The target is PTS lactose/cellobiose transporter subunit IIA, from Bacillota.

Its sequence is: MEIQVEEAVVKLILHGGNTRKEAYKAIDYAEKYQFDEADKHLQIAQDQFQEGHIWQTKLVSIRDSETVAHPSFLLIHGQDHLMTAQAELQLAKRIIEQYKHQQRLEERLTKLENQA

We start from this 67-residue minibinder: SERIREARRELQDAIRALREAIRELEEAGDGGGEASEDAIAAIIWRIIQLIYQIKYLVQLIIDELRQ

Predicted starting complex, target first:
């Protein structure tokens, strides 16, 4: 039981960090209109979040057990880390869609200018 | 037209502000959690507002060009 909690905290931090890193990498590619690469890294970020969520679910099933006073700070920190990464992942999706709209606008402006 | 030129300038400013806000958010998380939750929330709120502003400006330019 103690090994499972410690392992889960490590996994939350690992997958949360990977989710976050890949989400910002996806945004970097979208800023350059390299959307195939952006979508690839966004999928990696989503997969990493899903792995972290599996460990979060395991922690919820253990929650009926006695809360350990000292590890509780690390556990809370790990859960907050994953939740923050989730928010950043959802924001990244919206940002990437915005850059896709920007590219489409630029293409339309060029077409209209050429038709004049 | 002057309206399209003005809207394009505002759009470029908003996109630049969005890039800066995203970098701010990334740096706030990388600093080992030194940024307060309130500071992070403010950055996220600003990013959301910039996304809506950009969407509005894009639609405005498209509508103006259709005339």
């Amino acid at each position: 039981m103690e090994i499972q909690v410690e392992e889960a905290v490590v996994k939350l931090i690992l997958h949360g960090g990977n989710t976050r890193k890949e989400a910002y990498k996806a945004i970097d590619y979208a800023e350059k209109y390299q959307f195939d690469e952006a979508d690839k890294h966004l999928q990696i970020a989503q997969d990493q979040f899903q792995e972290g969520h599996i460990w979060q679910t395991k922690l919820v099933s253990i929650r009926d057990s006695e809360t350990v006073a000292h590890p509780s700070f690390l556990l809370i920190h790990g859960q907050d880390h994953l939740m923050t990464a989730q928010a950043e992942l959802q924001l990244a999706k919206r940002i990437i869609e915005q850059y896709k709209h920007q590219q489409r606008l630029e293409e339309r402006l060029t077409k209209l200018e050429n038709q004049a | 037209s002057e309206r399209i030129r003005e809207a394009r300038r505002e759009l470029q400013d908003a996109i630049r502000a969005l890039r800066e806000a995203i970098r701010e958010l990334e740096e706030a998380g990388d600093g080992g959690g030194e940024a307060s939750e309130d500071a992070i929330a403010a950055i996220i709120w600003r990013i959301i507002q910039l996304i809506y502003q950009i969407k509005y400006l894009v639609q405005l330019i498209i509508d103006e060009l259709r005339q």

Every structure and outcome here is predicted rather than measured, so real binding may differ.

Our first mutant is R8Q/I48W, and its predicted affinity is lower than that of the starting design. On the binder's first helix, Arg8 lies against the target's Leu109 and forms a salt bridge with Glu113, while on its second helix, Ile48 only grazes the target's Leu91. After the edits, the binder cannot be placed reliably, so we have no new contacts to read. The lost charge or the bulky tryptophan could be responsible. The starting design remains our incumbent, the best so far.

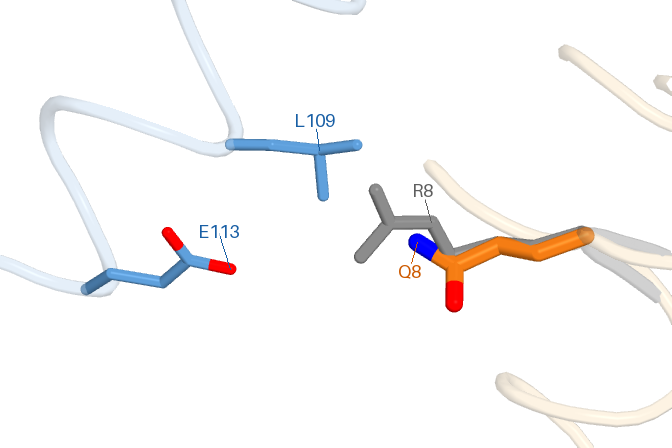
R8Q, laid onto the earlier pose near the target's Leu109 and Glu113, with the old side chain gray, the new one orange and target residues blue. Each close-up shows one of several predicted models, with close polar atoms joined by dashes; a bond that most other predictions lack is treated as absent in the text.

Next comes I54Y/R66Y, which is also expected to hurt. The binder's Ile54 rests on the target's Gln98, and its Arg66 sits near another positive charge, the target's Arg108. Removing that repulsion sounds useful, but with both tyrosines present the binding arrangement becomes uncertain. Perhaps a ring is too large for position 54, though we cannot separate the edits.

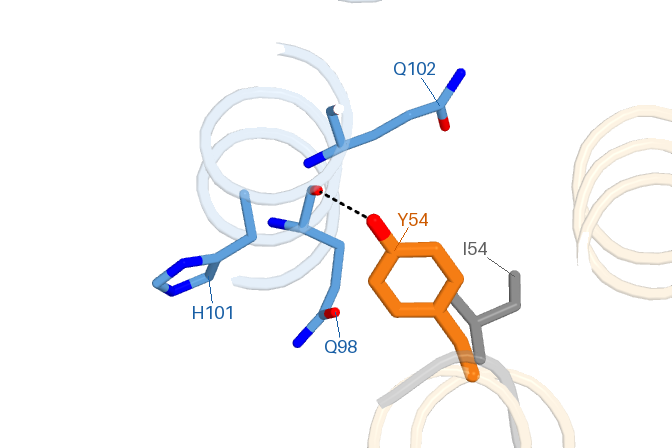
I54Y beside the target's Gln98, His101 and Gln102.

With I15Q/E26R, both on the first helix, predicted affinity is higher. Ile15 simply leaned on the target's Gln102, whereas Gln15 keeps that contact and adds a hydrogen bond through its amide. Arg26, like the glutamate before it, lies against the target's Tyr24 and makes a backbone hydrogen bond to Arg20. It also bonds to the backbone of Tyr24 and forms a salt bridge with the target's Asp28. Either edit could be contributing by giving a polar neighbor a partner, and both go into the new incumbent.

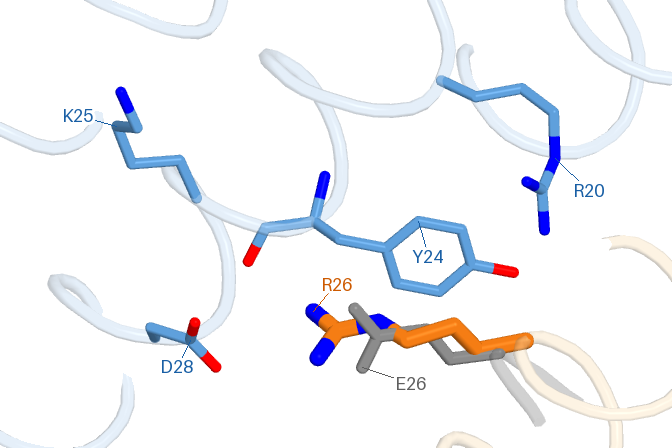
E26R with the target's Arg20, Tyr24, Lys25 and Asp28.

On the second helix, I51L/R66N is expected to help. Ile51 only brushed the target's Arg94, Ile95 and Gln98, but leucine, which branches farther from the backbone, settles against Ile95 and Gln98. Neutral Asn66 replaces the repulsion from the target's Arg108 with a hydrogen bond. Together these gains seem to outweigh the loss of hydrogen bonds elsewhere, from Gln15 to the target's Gln102 and from Arg26 to its Tyr24 backbone. We carry both edits forward.

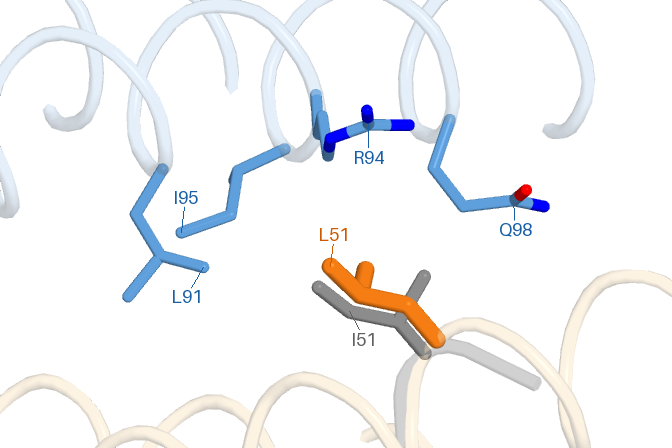
I51L among the target's Leu91, Arg94, Ile95 and Gln98.

Now take R8K/I22Y, where predicted affinity is far lower. The binder's Ile22 nestles among the target's Tyr24, Ile27 and Ile95, a hydrophobic patch that may have no room for tyrosine. Lysine keeps the charge of Arg8 but has less reach toward the target's Glu113. These are only possible explanations, because the mutant yields no trustworthy complex. The incumbent stays.

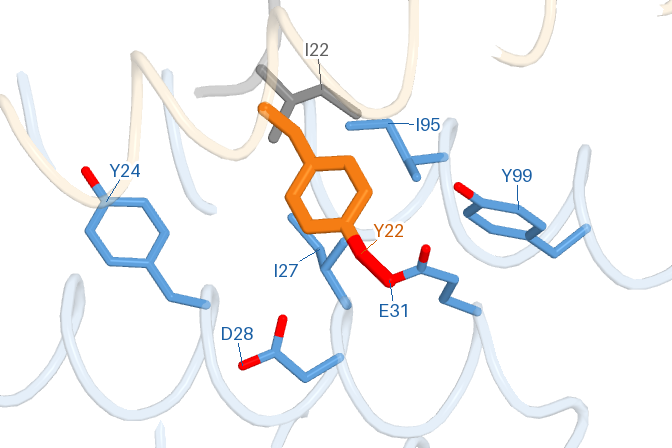
I22Y with target residues including Tyr24, Ile27 and Ile95.

The single edit I48T, on the second helix, is expected to help. Ile48 made only glancing contact with the target's Leu91, and Thr48 is just as lightly engaged with Leu91 and Arg94. A smaller, more polar side chain may suit the edge of the interface, but the contacts do not explain the gain. Thr48 joins the incumbent.

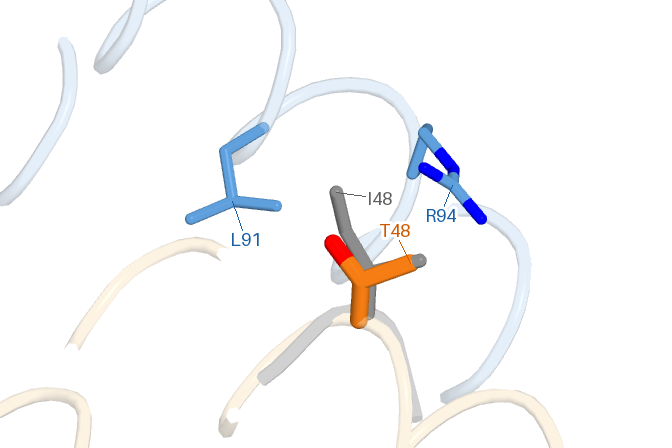
I48T near the target's Leu91 and Arg94.

For R26W/L65W, predicted affinity is much lower. Trp26 spreads over the target's Arg20, Lys21 and Tyr24, but gives up the salt bridge to Asp28 and the Tyr24 backbone bond, which the incumbent had regained. Near the binder's C terminus, Trp65 keeps leucine's contacts with the target's Leu109 and Leu112 but loses Arg108. The binder's Asp30 and Ile44 also let go of the target's Arg20 and Leu91, respectively, although Gln15 recovers its hydrogen bond. The large rings may be disturbing the wider fit, and neither is kept.

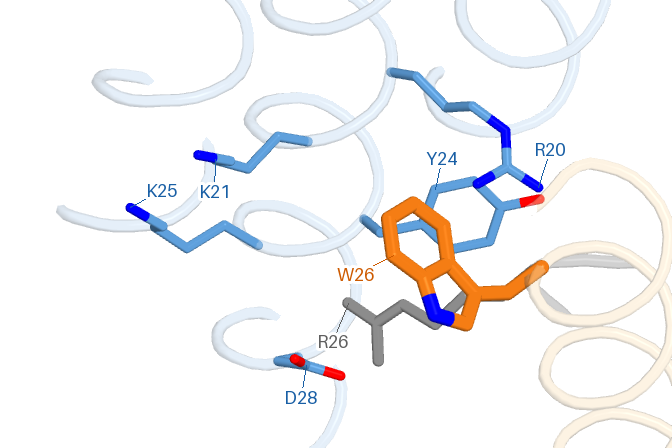
R26W with the target's Arg20, Lys21, Tyr24, Lys25 and Asp28.

The mutant A35D/L51I is expected to hurt. Position 35 lies in the binder's loop and has no lasting contact with the target as either alanine or aspartate. Returning position 51 to isoleucine preserves packing against the target's Ile95 but loses it against Gln98. That fits a preference for leucine's shape, although the new charge in the loop could also matter. We keep Ala35 and Leu51.

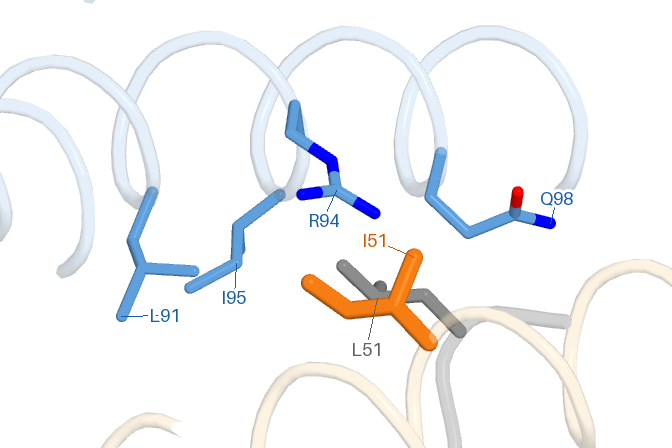
L51I among the target's Leu91, Arg94, Ile95 and Gln98.

R26E restores the starting residue at that position, and predicted affinity is lower. Glu26 retains the backbone hydrogen bond to the target's Arg20 and still lies against Tyr24. What disappears is the bond to the Tyr24 backbone and the salt bridge with Asp28. Because this edit stands alone, it suggests that arginine is useful in this incumbent, plausibly by complementing the target's nearby acid. Arg26 stays.

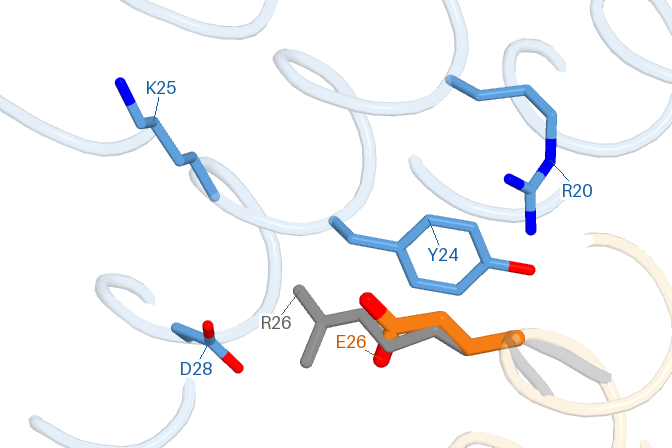
R26E beside the target's Arg20, Tyr24, Lys25 and Asp28.

At the same position, R26D is expected to hurt a great deal. Asp26 still touches the target's Tyr24, makes backbone hydrogen bonds with Arg20 and Tyr24, and even gains a salt bridge with Arg20. But the bridge to Asp28 is gone, and the binder's Ile54 comes away from the target's Gln102. The short acid may satisfy its neighbors at a cost to the fit elsewhere, so a new salt bridge is no guarantee of improvement. The incumbent holds.

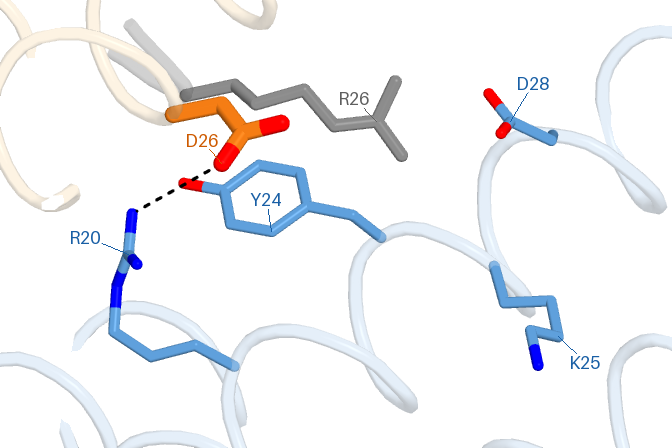
R26D beside the target's Arg20, Tyr24, Lys25 and Asp28.

Back on the second helix, V58Q gives higher predicted affinity. Val58 sat against the target's His101 and Leu105. Glutamine keeps the Leu105 contact, and its longer, polar side chain forms hydrogen bonds with the target's Gln102 and the backbone of Gln98. The binder's first helix responds too: Leu11 now meets Gln102, and Gln15 bonds to both Gln98 and Gln102. Gln15 and Ile54 lose their packing against Gln102, but the new network of amides appears to more than compensate. This mutant becomes the incumbent.

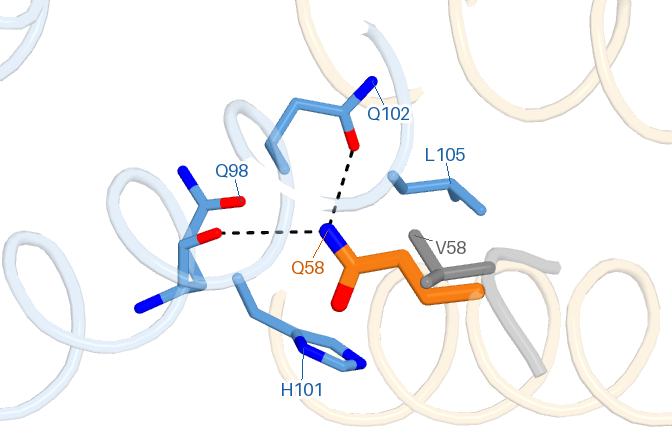
V58Q with the target's Gln98, His101, Gln102 and Leu105.

In this new background we see R26E again, and predicted affinity is about the same. Glutamate once more loses the salt bridge to the target's Asp28 while holding on to Arg20 and Tyr24. Why the different result? In this incumbent, Arg26 already lacks the bond to the Tyr24 backbone, so there may be less to lose, or the network around Gln58 may make the bridge less important. Arg26 is retained.

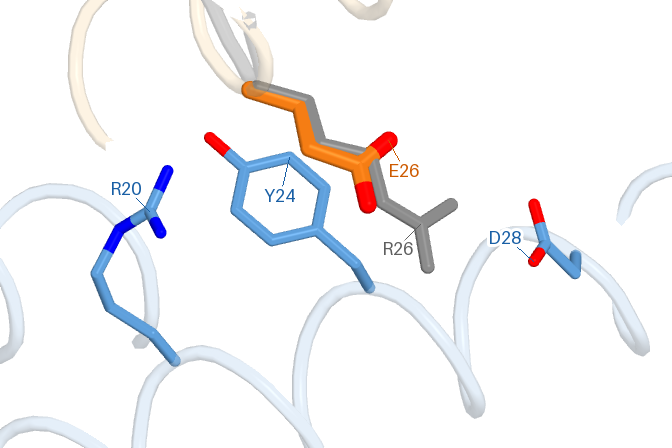
R26E near the target's Arg20, Tyr24 and Asp28.

L11Y, on the first helix, is expected to hurt. Leu11 rested on the target's Gln102, whereas tyrosine lies against Leu105 instead. Meanwhile, the binder's Gln15 and Gln58 both lose their hydrogen bonds to the target's Gln98. The larger ring seems to unsettle the polar network next door, and we stay with leucine.

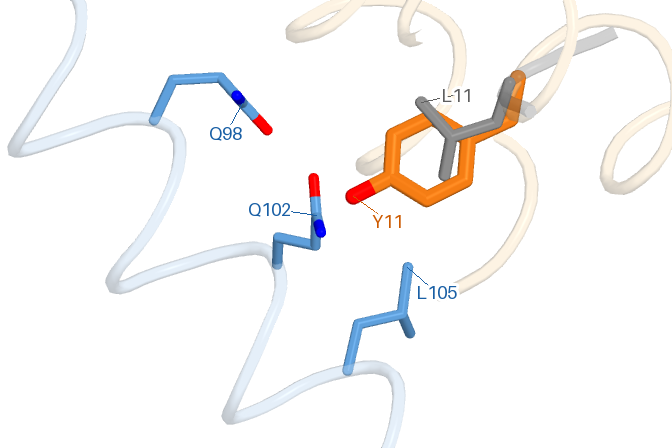
L11Y with the target's Gln98, Gln102 and Leu105.

With L51K/L65F, predicted affinity is far lower. Leu51 fitted against the target's Arg94, Ile95 and Gln98, and lysine keeps only Gln98. Phe65 holds the target's Leu112 but exchanges Arg108 and Leu109 for Glu113. The whole binder shifts, and its Arg8, Leu11 and Gln15 each lose a contact. A positive charge beside the target's Arg94 and hydrophobic Ile95 is a plausible cause, though the bulkier phenylalanine may share the blame. Neither edit is kept.

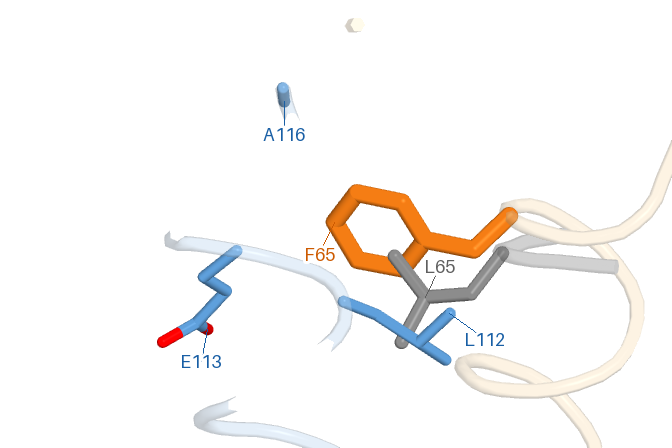
L65F, with the old binder laid onto the new pose, near the target's Leu112, Glu113 and Ala116.

R8F leaves predicted affinity essentially unchanged. Phenylalanine cannot make arginine's salt bridge with the target's Glu113, but it keeps the contact with Leu109 and adds one with Glu106. The binder's Gln15 also regains packing against the target's Gln102. Extra packing apparently offsets the lost charge pair, and the incumbent keeps Arg8.

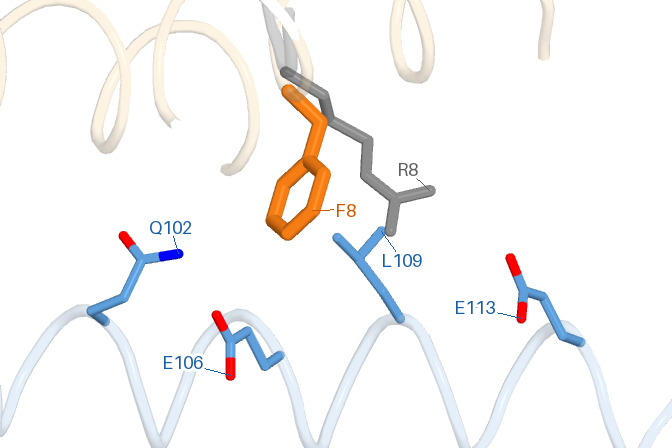
R8F with the target's Gln102, Glu106, Leu109 and Glu113.

E37S, early in the second helix, is expected to make little difference. Glu37 sits near the target's Asp80, acid beside acid, and serine removes that pairing without finding a steady partner of its own. The repulsion may have been weak to begin with. Glu37 stays.

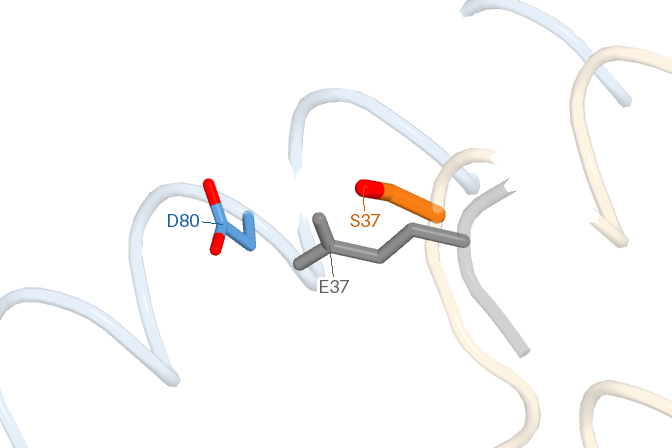
E37S near the target's Asp80.

The best design overall therefore carries I15Q/E26R/I48T/I51L/V58Q/R66N. Its predicted affinity is far higher than that of the starting design, and its interface is modelled with confidence.

Here is its sequence: SERIREARRELQDAQRALREAIRELREAGDGGGEASEDAIAAIIWRITQLLYQIKYLQQLIIDELNQ

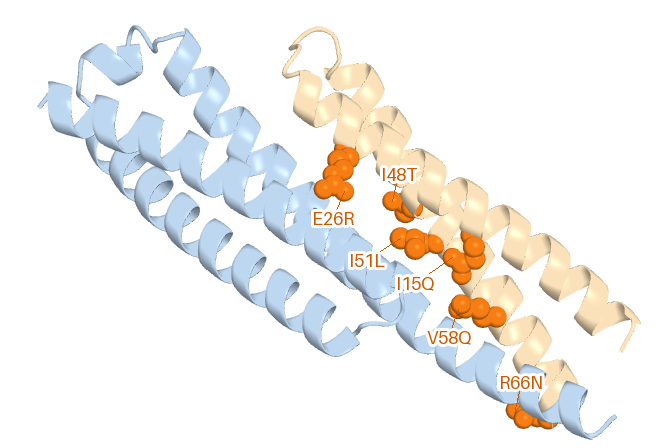
The whole final complex, with the target pale blue, the binder pale orange and the side chains that differ from the start as orange spheres.

So what does this target want? The predictions favor a core of medium-sized aliphatic side chains: Ile22 against the target's Tyr24, Ile27 and Ile95; Ile44 and Ile47 against its Leu91; Leu51 against its Arg94, Ile95 and Gln98; and Ile61 and Leu65 along its Leu105, Leu109 and Leu112. Facing the target's Gln98 and Gln102, they favor hydrogen-bonding glutamines at binder positions 15 and 58, with the clearest evidence for 58, and leucine beside them at 11.

Around the edges of the binder's interface, the predictions favor threonine at 48 and arginine at 26, although arginine's advantage over glutamate fades once Gln58 is present. Asparagine at 66 appears to suit the target's Arg108 but was never tested alone, while position 8 accepts arginine or phenylalanine and position 37 glutamate or serine. The predictions argue against aspartate at 26 and tyrosine at 11. With less certainty, because those edits came in pairs, they also discourage lysine at 51 and large aromatic rings at 22, 26, 48, 54, 65 and 66.